Designing a minibinder against a Roadblock/LAMTOR2 domain protein

The chemical problem at this site was to cover a greasy patch with a polar rim. Methionine, leucine and alanine side chains offered nonpolar surface, but charged residues and exposed backbone lay close by, and polar groups are costly to bury without a partner. The target was a Roadblock/LAMTOR2 domain-containing protein from Nitrososphaerota, possibly a single domain of it, and the binder was a 73-residue miniprotein.

Target sequence: MLKQLTFKGGIKQLTCRRDLKSTLDINENIQLENKCRKLLKNDEIRFVGMINPMGNLIFGGFNKYVDLFKNNEKRRQFYMQMALEISMRKDFDDVLGKINHITTNRDNILMIAMPINNHVLLIYAKPTATAEHLIAQVNVLGFSNLRLE

Starting binder sequence: MSILEALQDPNISKEDLVEALRRLEGKSGSHAAKLLLEWAEEASPDDRYYIGLIRIFAVQLAKKVEALERARQ

All structures and outcomes here were computed, and none was tested at the bench.

On the target, a helical stretch presented Met80, Ala83, Leu84 and Met88, with Glu73 and Arg76 toward one end and Lys90 and Asp91 toward the other. A loop running from Pro53 to Asn56 lay alongside. The starting binder met this surface with its third helix, including His31, Trp39 and Glu42, and its fourth, including Tyr49, Tyr50, Leu53 and Phe57. Each trial mutated the best design so far and was compared with it.

Trial 1. With S30T and L53I, the predicted association of the binder with the target improved greatly. In a binder loop, Ser30 had only grazed the target's Asp91, whereas Thr30, with its extra methyl group, rested against it. On the fourth helix, Ile53 lay against the target's Gln77 and Met80, as leucine had. Elsewhere, the binder's Asp47 gained a salt bridge to the target's Arg76 and its Tyr50 settled onto Met54, while its His31, Leu35 and Trp39 gave up some packing. The two β-branched side chains may have shifted how the binder sat, but neither could be credited alone. Both were carried forward.

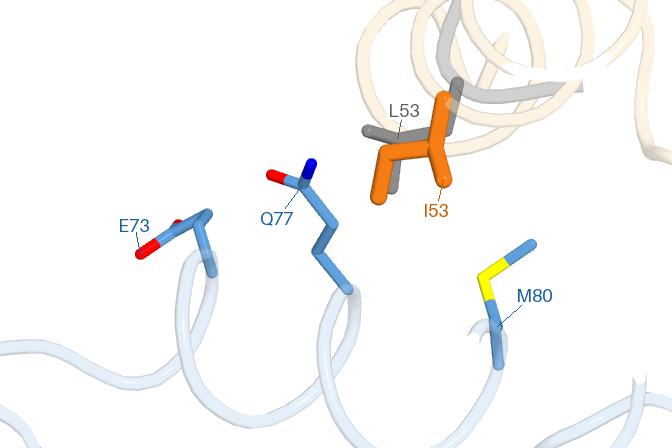
The binder's L53I mutation, with the old side chain in gray, the new one in orange and the target's Glu73, Gln77 and Met80 in blue. Throughout, dashed lines are the polar contacts of just the one model drawn; a bond that most other predictions lack is treated as absent in the text.

Trial 2. For Y50G, the computed result was weaker binding to the target. Tyr50, on the binder's fourth helix, had hydrogen-bonded to the backbone of the target's Met54 and nestled against Met54, Arg76 and Met80. Glycine left only a faint contact with Arg76. The loss probably reflected the removal of a side chain that linked the target's loop and helix, and tyrosine stayed.

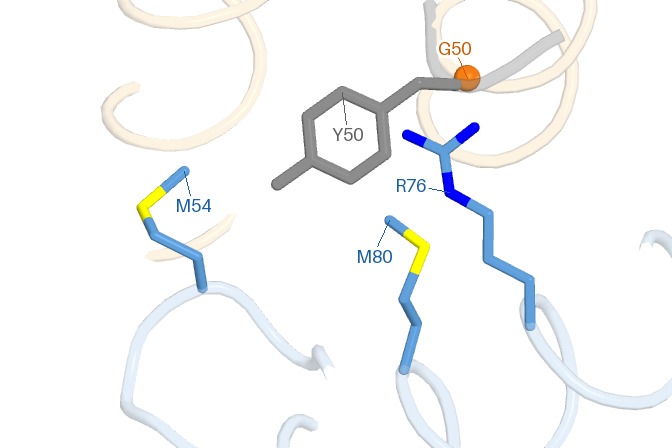
Y50G in the binder, beside the target's Met54, Arg76 and Met80.

Trial 3. With W39M, the modelled complex seemed much more loosely bound. Trp39, on the binder's third helix, had hydrogen-bonded to the backbone of the target's Pro53 and covered Met54, Gly55, Met80 and Ala83. The mutant could not be placed reliably on the target, so its contacts were unknown. Methionine lacks both the broad indole ring and its NH donor, and either loss could have mattered. The mutation was dropped.

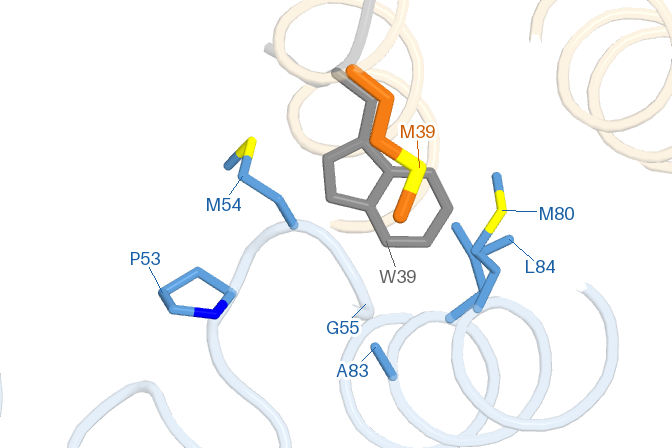
W39M in the binder, with the target's Pro53, Met54, Gly55, Met80, Ala83 and Leu84.

Trial 4. The W39L variant's predicted grip on the target was far looser than before. Again no trustworthy bound arrangement emerged. Leucine is nonpolar and well suited to a helix, but it cannot donate a side-chain hydrogen bond to the target's Pro53 and is much smaller than tryptophan. Hydrophobicity alone was apparently not enough, and Trp39 remained.

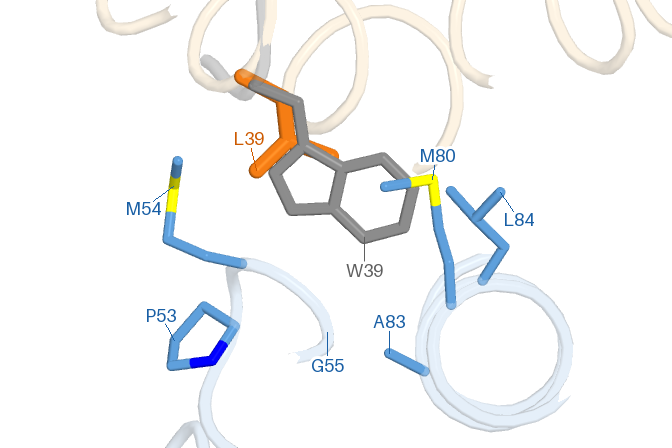
W39L in the binder, near the target's Pro53, Met54, Gly55, Met80, Ala83 and Leu84.

Trial 5. Under Y50S, interaction with the target was predicted to be strongly disfavoured. Serine kept a hydroxyl group but made no lasting contact with the target, presumably because it was too short to reach where tyrosine had. The salt bridge from the binder's Asp47 to the target's Arg76 also vanished. New packing by the binder's His31 on Ser87 and Leu35 on Ala83 did not compensate, and the mutation was discarded.

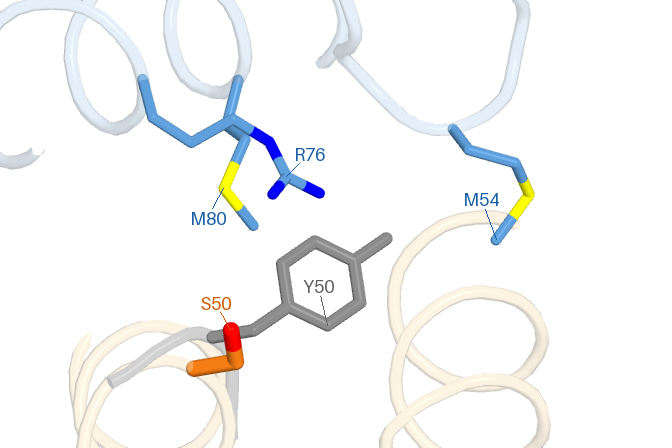
Y50S in the binder, facing the target's Met54, Arg76 and Met80.

Trial 6. With D47E and I54T, the predicted association deteriorated sharply. Asp47, in a binder loop, had paired with the target's Arg76, while Ile54, on the fourth helix, had just brushed Met80. The double mutant's placement was too uncertain to interpret. Glutamate kept the charge but lengthened the side chain, and threonine added polarity at a residue that may have supported the binder's own fold. Either could have been responsible, and neither was kept.

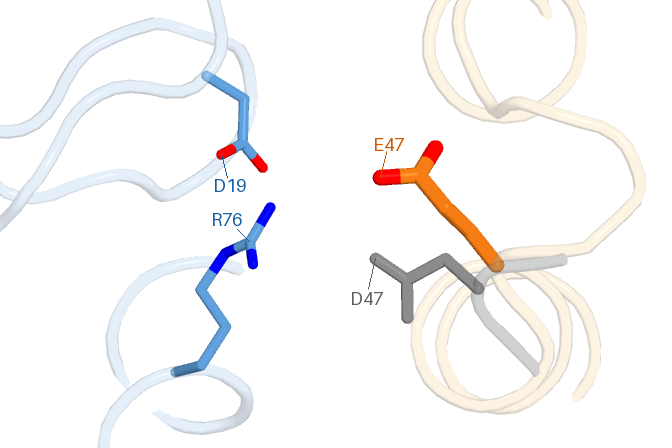
D47E in the binder, shown with the target's Asp19 and Arg76.

Trial 7. Computed for E42N was tighter binding to the target. Both glutamate and asparagine, on the binder's third helix, leaned against the target's Met54, so the contacts did not explain the gain. One possibility was that a neutral amide was cheaper to shield from water beside a methionine than a carboxylate with no charged partner. Asn42 joined the best design so far.

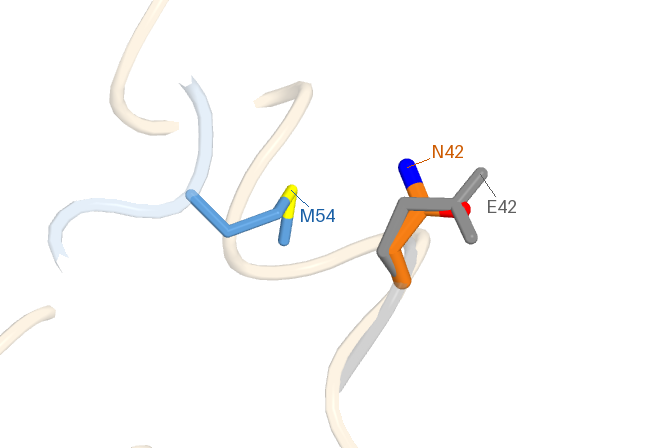
E42N in the binder, next to the target's Met54.

Trial 8. With A32E and D47Y, the complex was predicted to be far more loosely bound. Ala32, on the binder's third helix, had sat just within reach of the target's Leu84, Ser87 and Met88, and Asp47 had formed the salt bridge to Arg76. No dependable binding geometry was found for the variant. One mutation brought a charge toward a largely nonpolar patch and the other removed the charge that paired with the arginine, so both were plausible causes. Both were set aside.

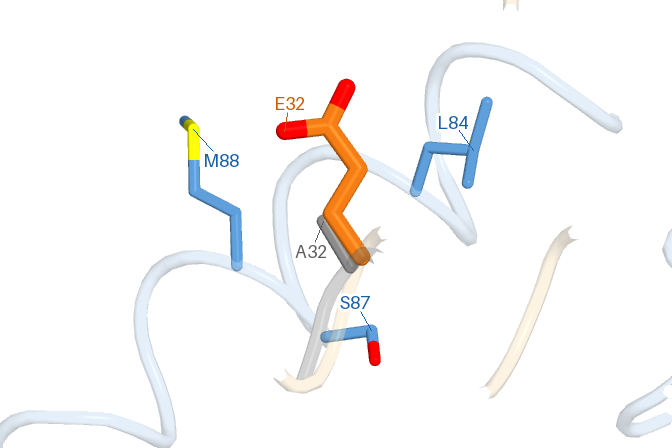
A32E in the binder, opposite the target's Leu84, Ser87 and Met88.

Trial 9. The Y50T variant's modelled grip was much looser than before. Threonine made only glancing contact with the target's Arg76, giving up tyrosine's hydrogen bond and its packing on both methionines. The binder's Asp47 and Ile53 also lost their hold on Arg76, although its Tyr49 gained a hydrogen bond to the backbone of Glu73 and its His31 met Ser87. Like serine, threonine seemed to lack the necessary reach, and it was not retained.

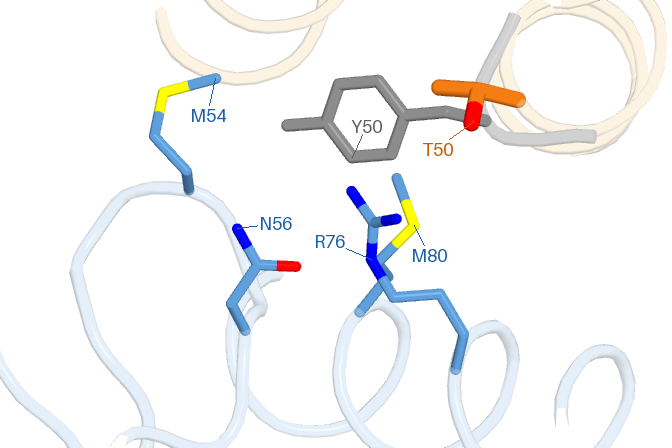
Y50T in the binder, with the target's Met54, Asn56, Arg76 and Met80.

Trial 10. Under N42D, interaction with the target was expected to be heavily disfavoured. Aspartate still touched the target's Met54, but the binder's Tyr50 no longer packed against that methionine, while its His31 gained contact with Ser87. Because aspartate and asparagine are nearly the same size, this comparison pointed to charge or hydrogen-bonding ability rather than length. Both acids tried here fared worse than the neutral amide, so Asn42 stayed.

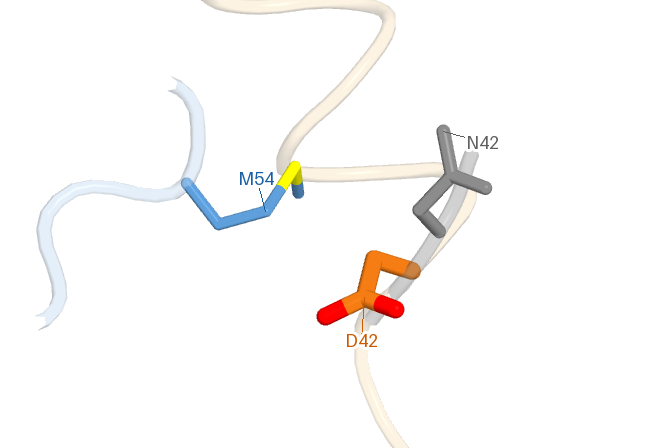
N42D in the binder, beside the target's Met54.

Trial 11. With Y50R, the computed association weakened greatly. Arginine did have reach: it kept the hydrogen bond to the backbone of the target's Met54, added one to Asn56 and lay against Met80. The binder's Tyr49 also bonded to the backbone of Glu73 and Lys74. However, Arg50 lost the packing on Met54 and brought a positive charge close to the target's Arg76, with which the binder's Ile53 lost contact. Repulsion and the missing ring probably outweighed the added hydrogen bonds, and tyrosine was kept.

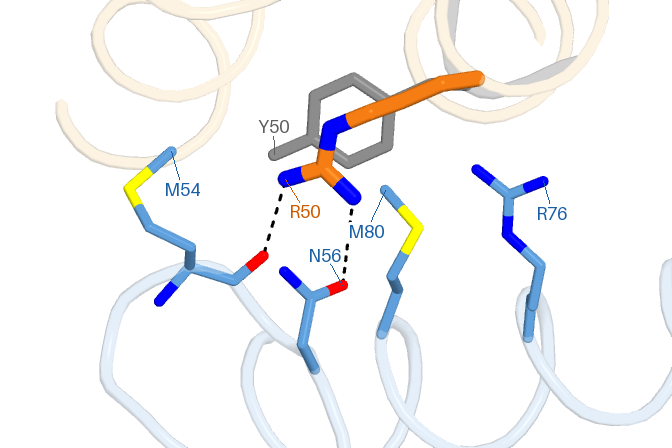
Y50R in the binder, among the target's Met54, Asn56, Arg76 and Met80.

Trial 12. For H31Q together with Y50R, the calculation gave much weaker binding. His31, on the binder's third helix, had made backbone hydrogen bonds with the target's Ser87 and Asp91, bonded to Asp91 through its side chain, and rested against Lys90 and Asp91. The variant had no reliable placement. Since Y50R was already damaging alone, the trial showed only that glutamine did not rescue it. Neither mutation was adopted.

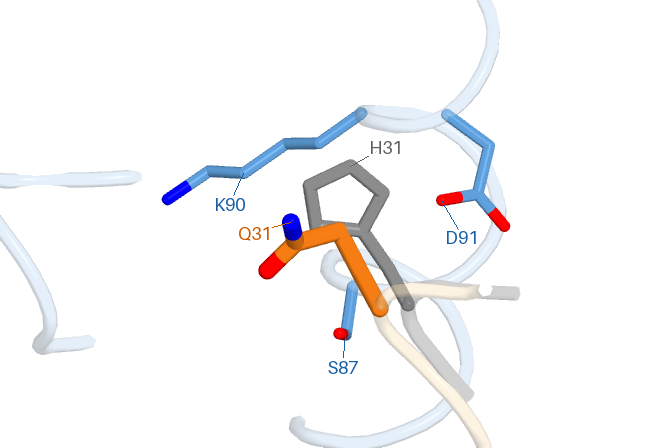
H31Q in the binder, near the target's Ser87, Lys90 and Asp91.

Trial 13. With L36Q and F57L, the predicted complex seemed far less tightly bound. On the binder's third helix, Gln36 still met the target's Leu84, but with a polar side chain in place of a hydrocarbon. On the fourth, Leu57 kept phenylalanine's contacts with Gln81 and Leu84 but lost Met80. The binder's Trp39 traded contact with Ala83 for Leu84. Poorer coverage of the nonpolar patch was a likely cause, though it could not be assigned to one mutation. Both were rejected.

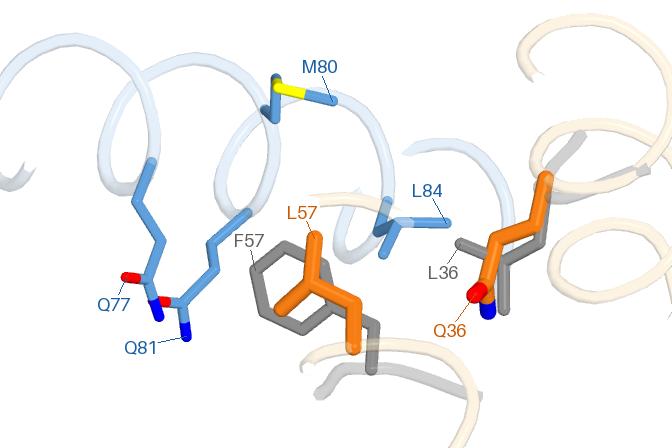
F57L and L36Q in the binder, with the target's Gln77, Met80, Gln81 and Leu84.

Trial 14. The Y49E variant's predicted grip on the target was tighter than before. Tyr49, on the binder's fourth helix, had simply leaned on the target's Glu73. Glutamate preserved that contact and formed a salt bridge to Arg76, which the binder's Asp47 also engaged. It approached the like charge of Glu73 as well, but attraction to the arginine apparently prevailed. Glu49 was carried forward.

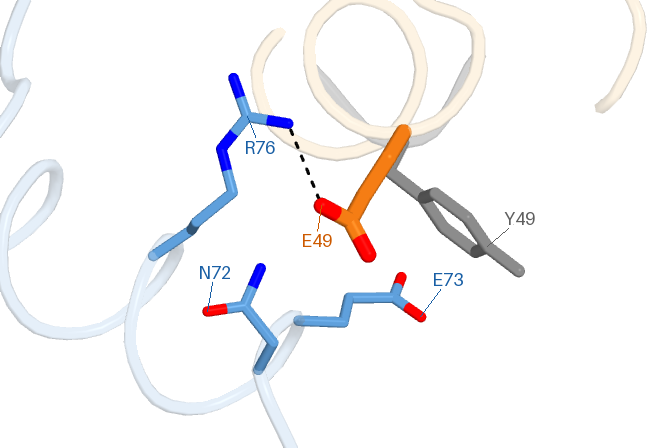
Y49E in the binder, alongside the target's Asn72, Glu73 and Arg76.

Trial 15. Under A32F and F57Y, the modelled interaction was strongly disfavoured. The binder's Phe32 pressed against the target's Leu84 and Met88, which alanine had only skimmed, and its Trp39 gained contact with Leu84. Tyr57 stayed on Leu84 but exchanged Met80 and Gln81 for Gln77. Crowding at position 32 or displacement of the ring at position 57 might have explained the result, but the two were not separated. Neither was kept.

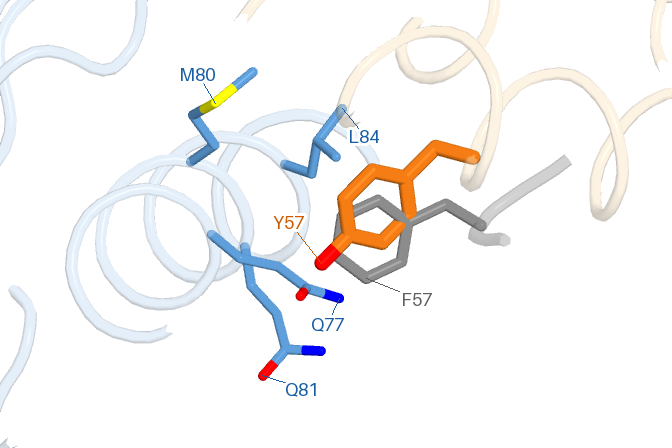
F57Y in the binder, facing the target's Gln77, Met80, Gln81 and Leu84.

Trial 16. With W39M, now in a design carrying Asn42 and Glu49, the predicted association deteriorated, though less steeply than in trial 3. This time the contacts could be read. The binder's Met39 touched only the target's Met54, losing the hydrogen bond to Pro53 and the coverage of Gly55, Met80 and Ala83. The binder's Leu35 gained contact with Ala83 and Ser87, apparently without replacing what the indole had supplied. Tryptophan stayed.

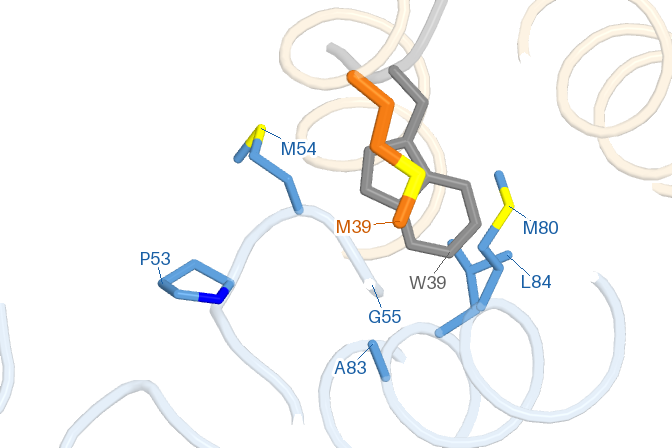
W39M in the binder, set against the target's Pro53, Met54, Gly55, Met80, Ala83 and Leu84.

The best design overall came from trial 14 and carried S30T, E42N, Y49E and L53I. It was predicted to bind far better than the starting design, and its interface was modelled with confidence.

Final binder sequence: MSILEALQDPNISKEDLVEALRRLEGKSGTHAAKLLLEWAENASPDDREYIGIIRIFAVQLAKKVEALERARQ

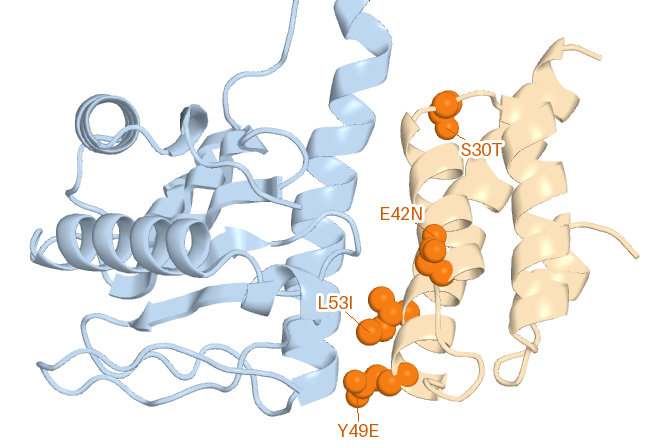
The whole final complex, with the target in pale blue, the binder in pale orange and the side chains that differ from the start as orange spheres.

The predictions favoured a binder with two aromatic anchors, Trp39 and Tyr50, each hydrogen-bonding to the backbone of the target's loop while covering Met54 and Met80. Every replacement tried at either position fared worse. They also favoured neutral asparagine at binder position 42, beside the target's Met54, and an acid at position 49, joining Asp47 against the target's Arg76.

Around these, the preferred design had nonpolar Leu35, Leu36, Ile53 and Phe57 over the target's Met80 and Leu84, a small Ala32, and His31 bonded to the target's Asp91. Thr30 and Ile53 were supported only as a pair, and the case for keeping His31, Ala32, Leu36, Asp47, Ile54 and Phe57 rested on double mutants, so it was less certain. The predictions argued against smaller side chains at either anchor, an acid at position 42, and a positive charge at position 50 next to the target's Arg76.